Biochemist: The target is a phage head-tail adapter protein from Staphylococcus.

Target sequence: MAYHFNNKIKIVERVSSGPMPDSYKEKLIAKPWSDIKTIRGNEFIGSGLTASEIPVRFIIRYREGITASQRIKWKDLDFYIESVQNDNGLNRTLTIYAKAYK

Starting binder: SLEALMAGLPPEDRQDLADMLENLEQVRDILRDYQEHGASRKARRELADIIEQMIQDFQELNAKNPAPEIRGFIAELKEIKRQANQ

The two are predicted to dock like this:
């Protein structure tokens, strides 16, 4: 099964941005090219999505520093990461299991 | 050199550049295939759109870390895009 790394995504994490208790900014962690797949097919529902209803897999080339505490941005959609898998432990690709969130 | 550029980048930018260079190799292979076997107008347009996004990525990296090697990749991508539209 071949992967097509044709979709540019951003991987970000929240970091404190100042002394105020609720001052957070998103720090850009990575801008990898990704294959994008759903468990039920390859179709996405745009602005009608709810955050927890559509599981999505992002497949990227192996890299360090990607964790489940981070979030993915793709087009106008945000995704919470549920897990990050080093596929077969081979350091070739990561499969990132995520769910869309508005 | 490319090695000197890579060694001088922050680790996160180095990993981004490595991924971008793998994609550059991918589009080189796709263009070669299109030139040898032909491709539909739709396929050529899709390739050109990906290349334009890749150019923007290299331009952003060059703005953060100016380098002749990065400008060279941008120039190559512009030429690949031109050939994809033929």
């Amino acid at each position: 099964m071949a992967y097509h790394f044709n979709n540019k995504i951003k991987i970000v994490e929240r970091v404190s941005s100042g002394p105020m208790p609720d001052s957070y900014k998103e720090k850009l962690i990575a801008k990898p090219w990704s294959d994008i797949k759903t468990i039920r097919g390859n179709e996405f529902i745009g602005s009608g999505l709810t955050a927890s209803e559509i599981p999505v897999r992002f497949i990227i080339r192996y890299r360090e520093g990607i964790t489940a505490s981070q979030r993915i941005k793709w087009k106008d959609l945000d995704f919470y990461i549920e897990s990050v898998q080093n596929d077969n432990g081979l350091n070739r690709t990561l499969t990132i299991y995520a769910k869309a969130y508005k | 050199s490319l090695e000197a550029l890579m060694a001088g980048l922050p680790p996160e930018d180095r990993q981004d550049l490595a991924d971008m260079l793998e994609n550059l190799e991918q589009v080189r292979d796709i263009l070669r295939d299109y030139q040898e076997h032909g491709a539909s107008r739709k396929a050529r347009r899709e390739l050109a759109d990906i290349i334009e996004q890749m150019i923007q990525d290299f331009q952003e990296l060059n703005a953060k870390n100016p380098a002749p090697e990065i400008r060279g990749f941008i120039a190559e991508l512009k030429e690949i895009k031109r050939q994809a539209n033929q």

Structural biologist: All structures and binding changes here are a computational model's predictions, not observations.

Biochemist: How does predicted affinity change with Q to H at binder position 15?

Structural biologist: It falls sharply. Q15, on the binder's second helix, rests against target R63 and hydrogen-bonds to the backbone of target E64. The mutant has no reliable docked position, perhaps because the shorter, stiffer histidine cannot reproduce that bond.

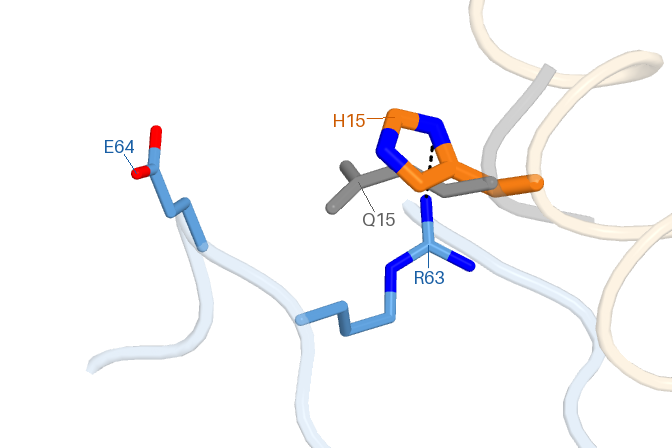
Q to H at binder position 15 near target R63 and E64, with the old side chain gray, the new one orange and target residues blue. Only one of the repeated predictions is pictured each time, with dashes for its possible hydrogen bonds; the text goes by what most predictions agree on, which may be fewer bonds.

Biochemist: Is E to W at position 22 enhancing, neutral or detrimental?

Structural biologist: Strongly detrimental, by prediction. Binder E22, also on helix 2, lies against target R61, and with tryptophan the model cannot place the binder confidently. The large ring may crowd the arginine.

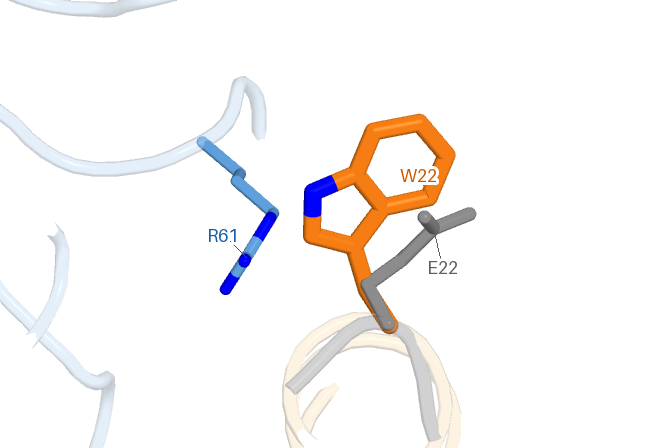
E to W at position 22, overlaid on the earlier pose, with target R61.

Biochemist: Could Q to R at position 15 cost the binder some grip?

Structural biologist: Yes, the predicted grip loosens greatly, and no dependable complex emerges. The neutral glutamine touches target R63, so arginine would probably put two positive charges side by side.

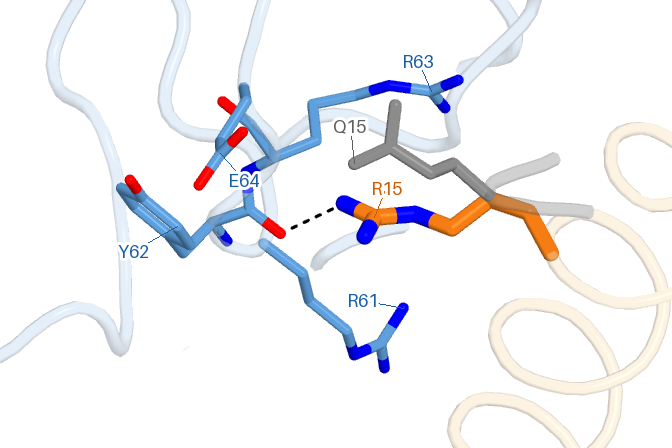
Q to R at position 15, with target R61, Y62, R63 and E64.

Biochemist: Explain what D to N at position 16 does to binding.

Structural biologist: It severely impairs modelled binding. Binder D16, on helix 2, forms a salt bridge with target R63 and a hydrogen bond to the backbone of target K31. The mutant's placement is uncertain, but asparagine is nearly the same shape, which suggests that the charge matters.

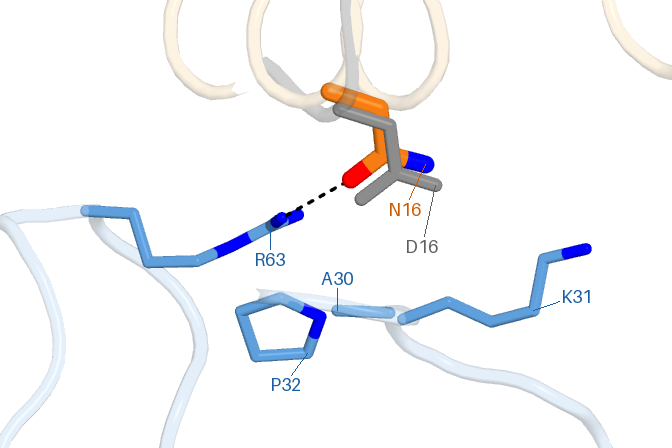
D to N at position 16, with target K31, P32 and R63.

Biochemist: Tell me what D to L at position 19 does to affinity.

Structural biologist: It lowers predicted affinity a great deal. From helix 2, binder D19 touches target W33, hydrogen-bonds to its backbone and pairs with the charge of target R61. Leucine can make neither polar interaction, which may be why no convincing arrangement appears.

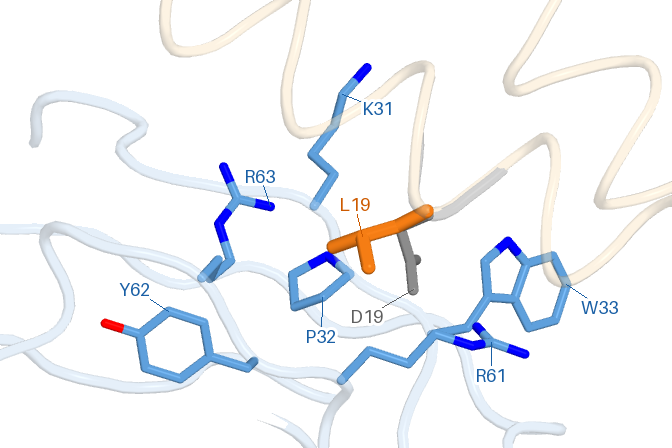
D to L at position 19, overlaid on the earlier pose, with target P32, W33 and R61.

Biochemist: Describe the change in predicted affinity from D to E at position 57.

Structural biologist: It falls steeply. Binder D57, on helix 3, sits against target K8 and forms a salt bridge with it. Glutamate keeps the charge, yet the mutant cannot be docked with confidence. Its extra methylene may put the carboxylate in a poorer spot.

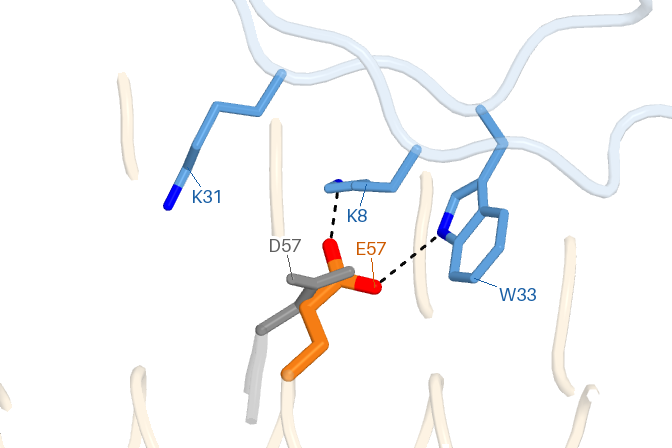
D to E at position 57, with target K8, K31 and W33.

Biochemist: How would you classify D to S at position 16?

Structural biologist: As highly detrimental to computed affinity, with no trustworthy pose. Serine is short and neutral, so it cannot replace the salt bridge to target R63. As with asparagine, the missing charge is a likely cause.

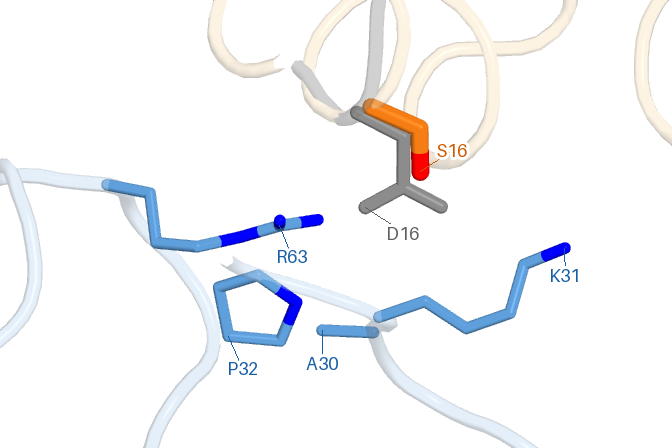
D to S at position 16, overlaid on the earlier pose, with target K31, P32 and R63.

Biochemist: Could E to I at position 12 cost some grip?

Structural biologist: No, the predicted grip stays about as before. Binder E12, early in helix 2, hydrogen-bonds to target R63 through its own backbone, whereas isoleucine only grazes target L28 and I29. The glutamate side chain seems to contribute little. With no gain, the starting sequence remains the working design.

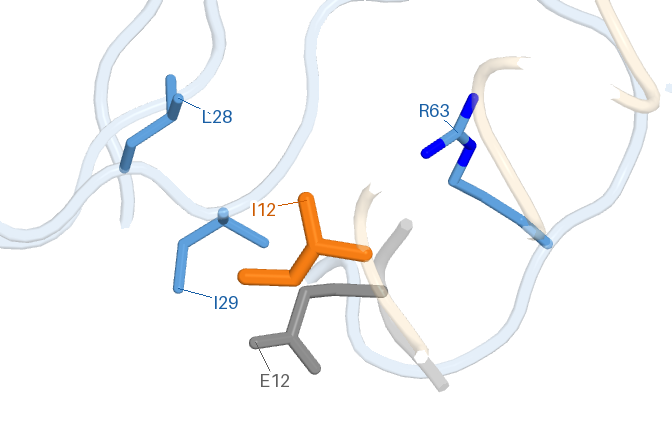
E to I at position 12, with target L28, I29 and R63.

Biochemist: What does E to Q at position 60 do to binding?

Structural biologist: It badly impairs predicted binding. Binder E60, on helix 3, forms a salt bridge with target K31. Glutamine offers the same reach without the charge, and the binder's position becomes uncertain, so that ion pair probably helps hold it in place.

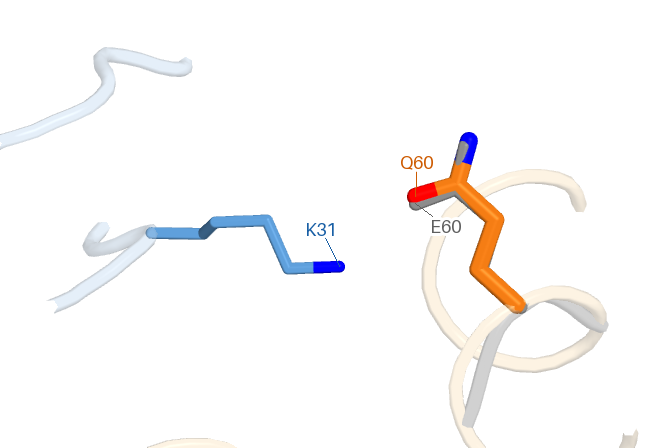
E to Q at position 60, overlaid on the earlier pose, with target K31.

Biochemist: Tell me what P to L at position 11 does to affinity.

Structural biologist: It raises predicted affinity, and this mutant becomes the working design. Neither residue makes a lasting contact with the target, so the contacts do not explain the gain. Replacing the rigid proline might let the start of helix 2 settle differently, but that is conjecture.

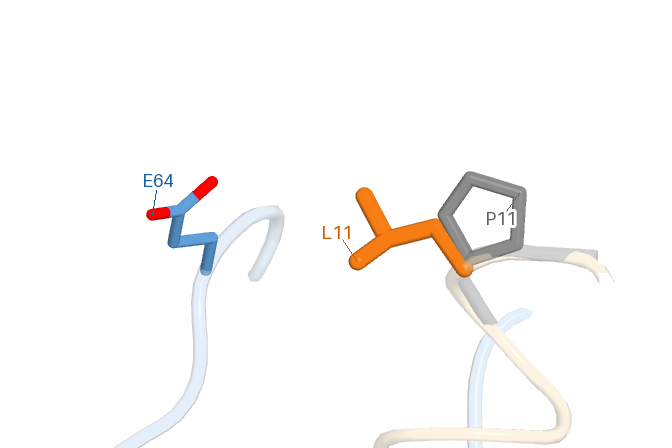
P to L at position 11, with target E64.

Biochemist: With that leucine in place, how does predicted affinity respond to Q to Y at position 15?

Structural biologist: It drops a long way. In the working design, binder Q15 touches target R63 and E64 and hydrogen-bonds to the latter's backbone. Tyrosine keeps only the contact with R63, and an aromatic ring there apparently cannot make up for the rest.

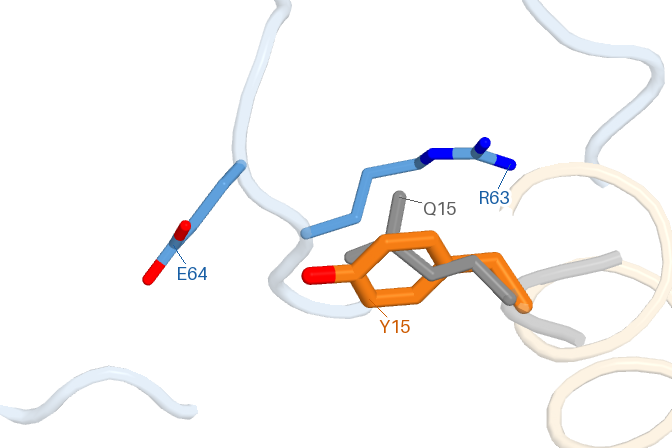
Q to Y at position 15, with target R63 and E64.

Biochemist: Is Q to M at position 15 enhancing, neutral or detrimental?

Structural biologist: Very detrimental in the model. Methionine also lies against target R63 while losing both the packing and the hydrogen bond at target E64. Since it is flexible and close to glutamine in size, the amide looks like the important feature.

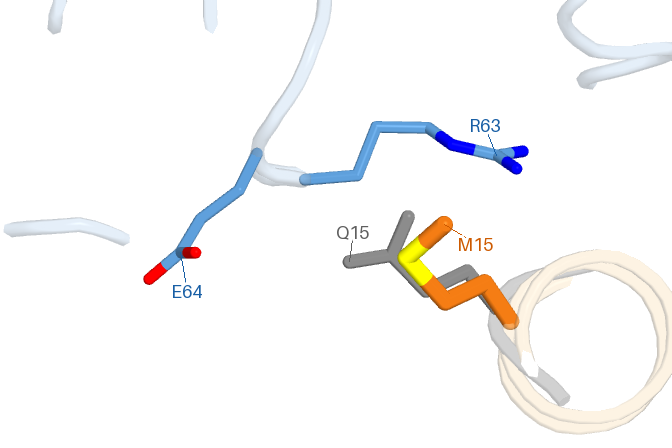
Q to M at position 15, with target R63 and E64.

Biochemist: Could M to E at position 20 cost the binder some grip?

Structural biologist: No, the predicted grip tightens. Binder M20, on helix 2, has no persistent partner on the target. Glutamate forms a salt bridge with target K8, and both touches and hydrogen-bonds to target W33. A carboxylate plausibly suits this spot because a lysine's charge and a tryptophan's ring NH can both engage it.

Elsewhere, binder Q26 gains a hydrogen bond to target R61, while binder D57 gives up its packing against K8 and its hydrogen bond to W33. The working design now carries L11 and E20.

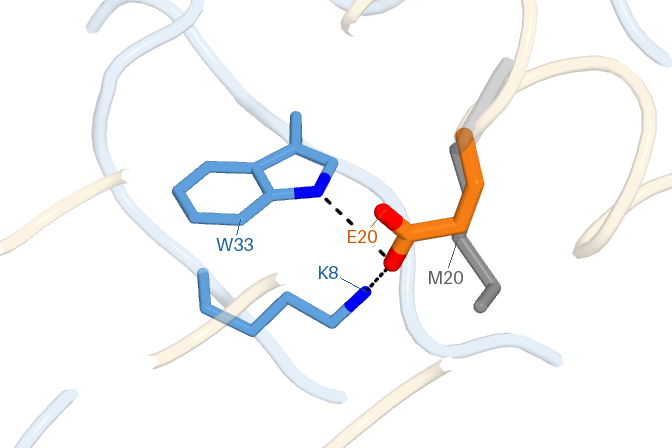
M to E at position 20, with target K8 and W33.

Biochemist: Explain what E to V at position 20 does to binding.

Structural biologist: It impairs modelled binding. Valine merely brushes target W33, without the hydrogen bond or the salt bridge to target K8. Other contacts shift both ways: binder D57 regains its hydrogen bond to W33, for example, while binder D16 loses its bond to the backbone of target K31. With both methionine and valine behind glutamate, the position seems to reward polar interactions, and E20 stays.

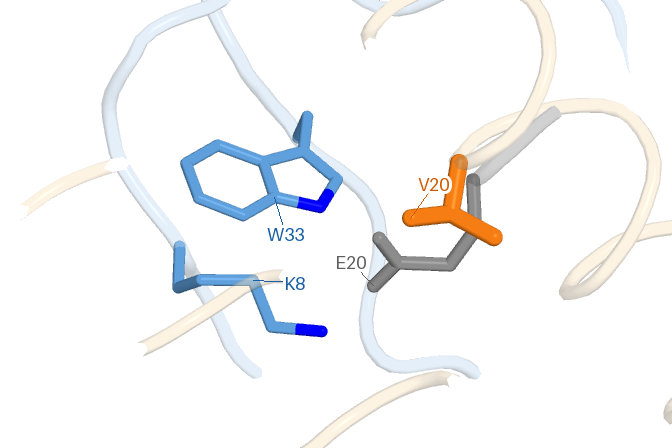
E to V at position 20, with target K8 and W33.

Biochemist: What does D to N at position 19 do to affinity?

Structural biologist: It lowers predicted affinity drastically. In the working design, binder D19 touches target P32, bonds to the backbone of target W33 and forms a salt bridge with target R61. Asparagine could still hydrogen-bond, yet, like leucine, it yields no reliable complex. Both remove the negative charge, which is the simplest explanation.

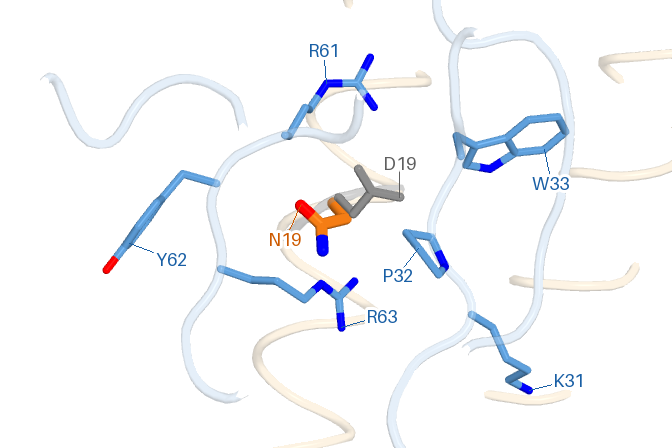
D to N at position 19, overlaid on the earlier pose, with target P32, W33 and R61.

Biochemist: Describe the change in predicted affinity from E to G at position 22.

Structural biologist: It rises. Binder E22 at this stage lies against target R61 and forms a salt bridge with it, whereas glycine hydrogen-bonds to that arginine through its backbone. Binder D19 gains contact with target W33, binder N23 bonds to the backbone of target F5, and binder Q26 settles against F5. In exchange, binder D16 and Q26 lose hydrogen bonds to target K31 and R61 respectively, and binder E20 no longer packs against W33.

Glycine usually destabilizes a helix, but here it may make room for a closer fit around R61, which would also agree with the poor result for tryptophan. G22 joins L11 and E20 in the working design.

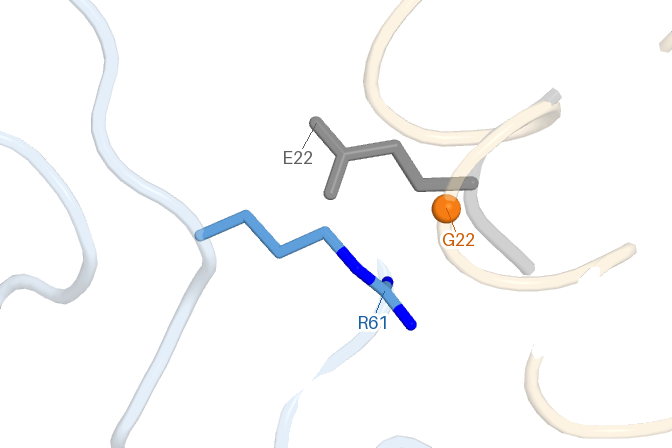
E to G at position 22, with target R61.

Biochemist: How would you classify M to H at position 54?

Structural biologist: As strongly detrimental to predicted affinity. Binder M54, on helix 3, rests on target W33, and so does histidine. Although binder D57 gains a hydrogen bond to W33, binder D19 stops packing against that residue, binder E20 loses its salt bridge to target K8, and binder N23 loses its bond to target F5. A rigid, polar ring may fit the tryptophan less well than flexible methionine and disturb the neighbours.

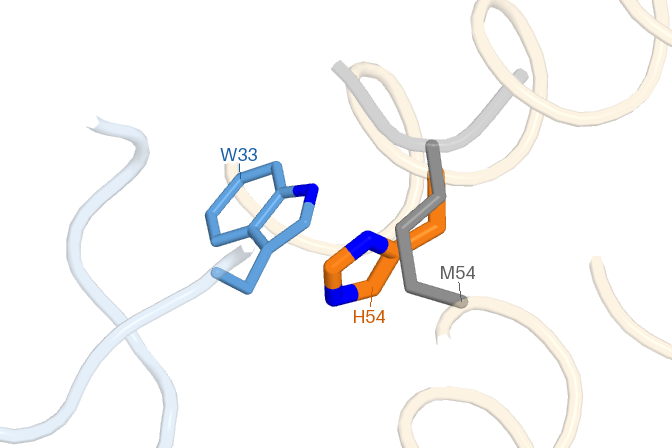
M to H at position 54, with target W33.

Biochemist: Could Q to I at position 15 cost some grip?

Structural biologist: Yes, the expected grip is far looser, and the model finds no secure placement. Isoleucine's branched, nonpolar side chain cannot hydrogen-bond to the backbone of target E64. Together with histidine, arginine, tyrosine and methionine, it points to a need for glutamine's amide at glutamine's reach.

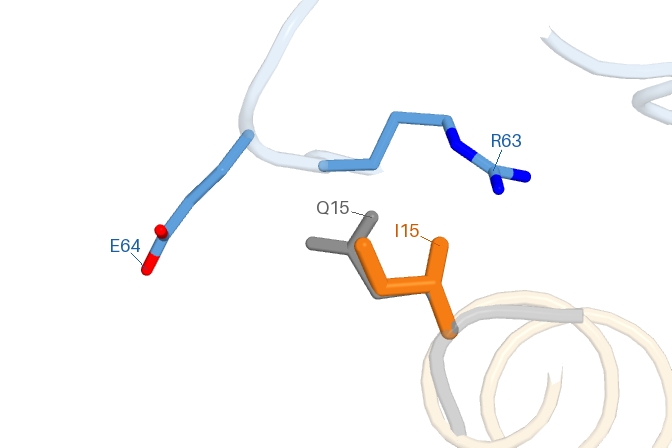
Q to I at position 15, overlaid on the earlier pose, with target R63 and E64.

Biochemist: Explain what D to L at position 57 does to binding.

Structural biologist: It impairs predicted binding, so the aspartate stays. Leucine lies against target K8 and K31 but cannot keep the salt bridge to K8, and binder Q53 also loses its contact with that lysine. Nonpolar packing seems only a partial substitute. Since glutamate also fares poorly, albeit in the starting design, both charge and length probably count.

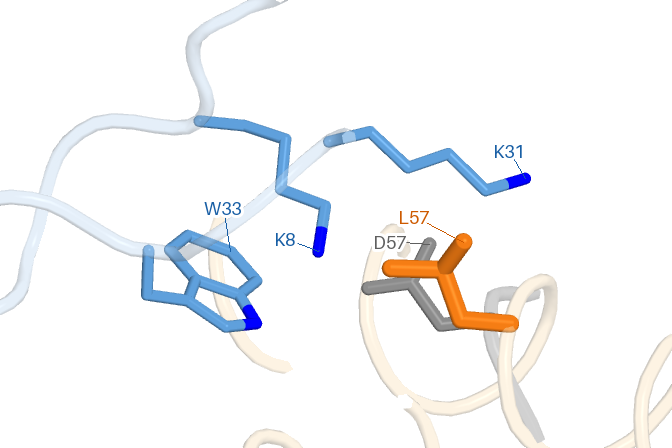
D to L at position 57, with target K8, K31 and W33.

Biochemist: Which design comes out best overall?

Structural biologist: The one combining P to L at position 11, M to E at position 20 and E to G at position 22. It is predicted to bind far better than the start, and its interface is modelled with confidence.

Its sequence is: SLEALMAGLPLEDRQDLADELGNLEQVRDILRDYQEHGASRKARRELADIIEQMIQDFQELNAKNPAPEIRGFIAELKEIKRQANQ

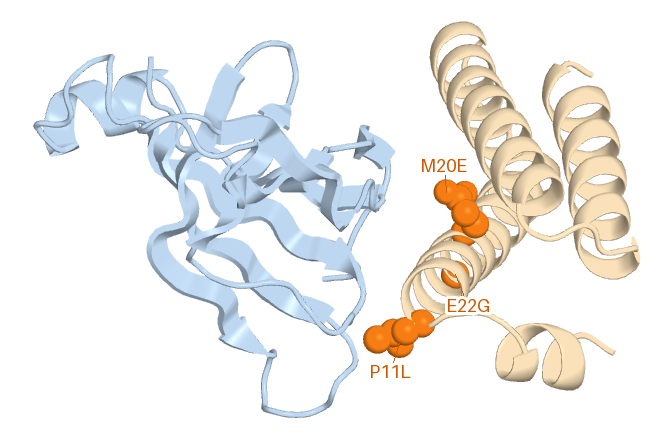
The whole final complex, with the target pale blue, the binder pale orange and the side chains that differ from the start as orange spheres.

Biochemist: So what does this target want from a binder?

Structural biologist: The predictions favor acidic side chains facing the basic residues around target W33. On binder helix 2, D16 pairs with target R63, D19 with target R61 and E20 with target K8, and the last two acids also hydrogen-bond to W33. On helix 3, D57 pairs with target K8 and E60 with target K31.

They also favor glutamine at binder position 15 to reach the backbone of target E64, methionine over histidine at 54 against W33, and glycine at 22 beside R61. Leucine at 11 helps for reasons the contacts leave open. Binder N23 and Q26 add hydrogen bonds around target F5, N6 and R61, and binder I50 and Q53 help cover W33, though no mutant tests those positions.

What the predictions discourage is neutralizing any of the paired acids, lengthening the one at 57, replacing the amide at 15, or putting a bulky ring at 22 or a polar one at 54.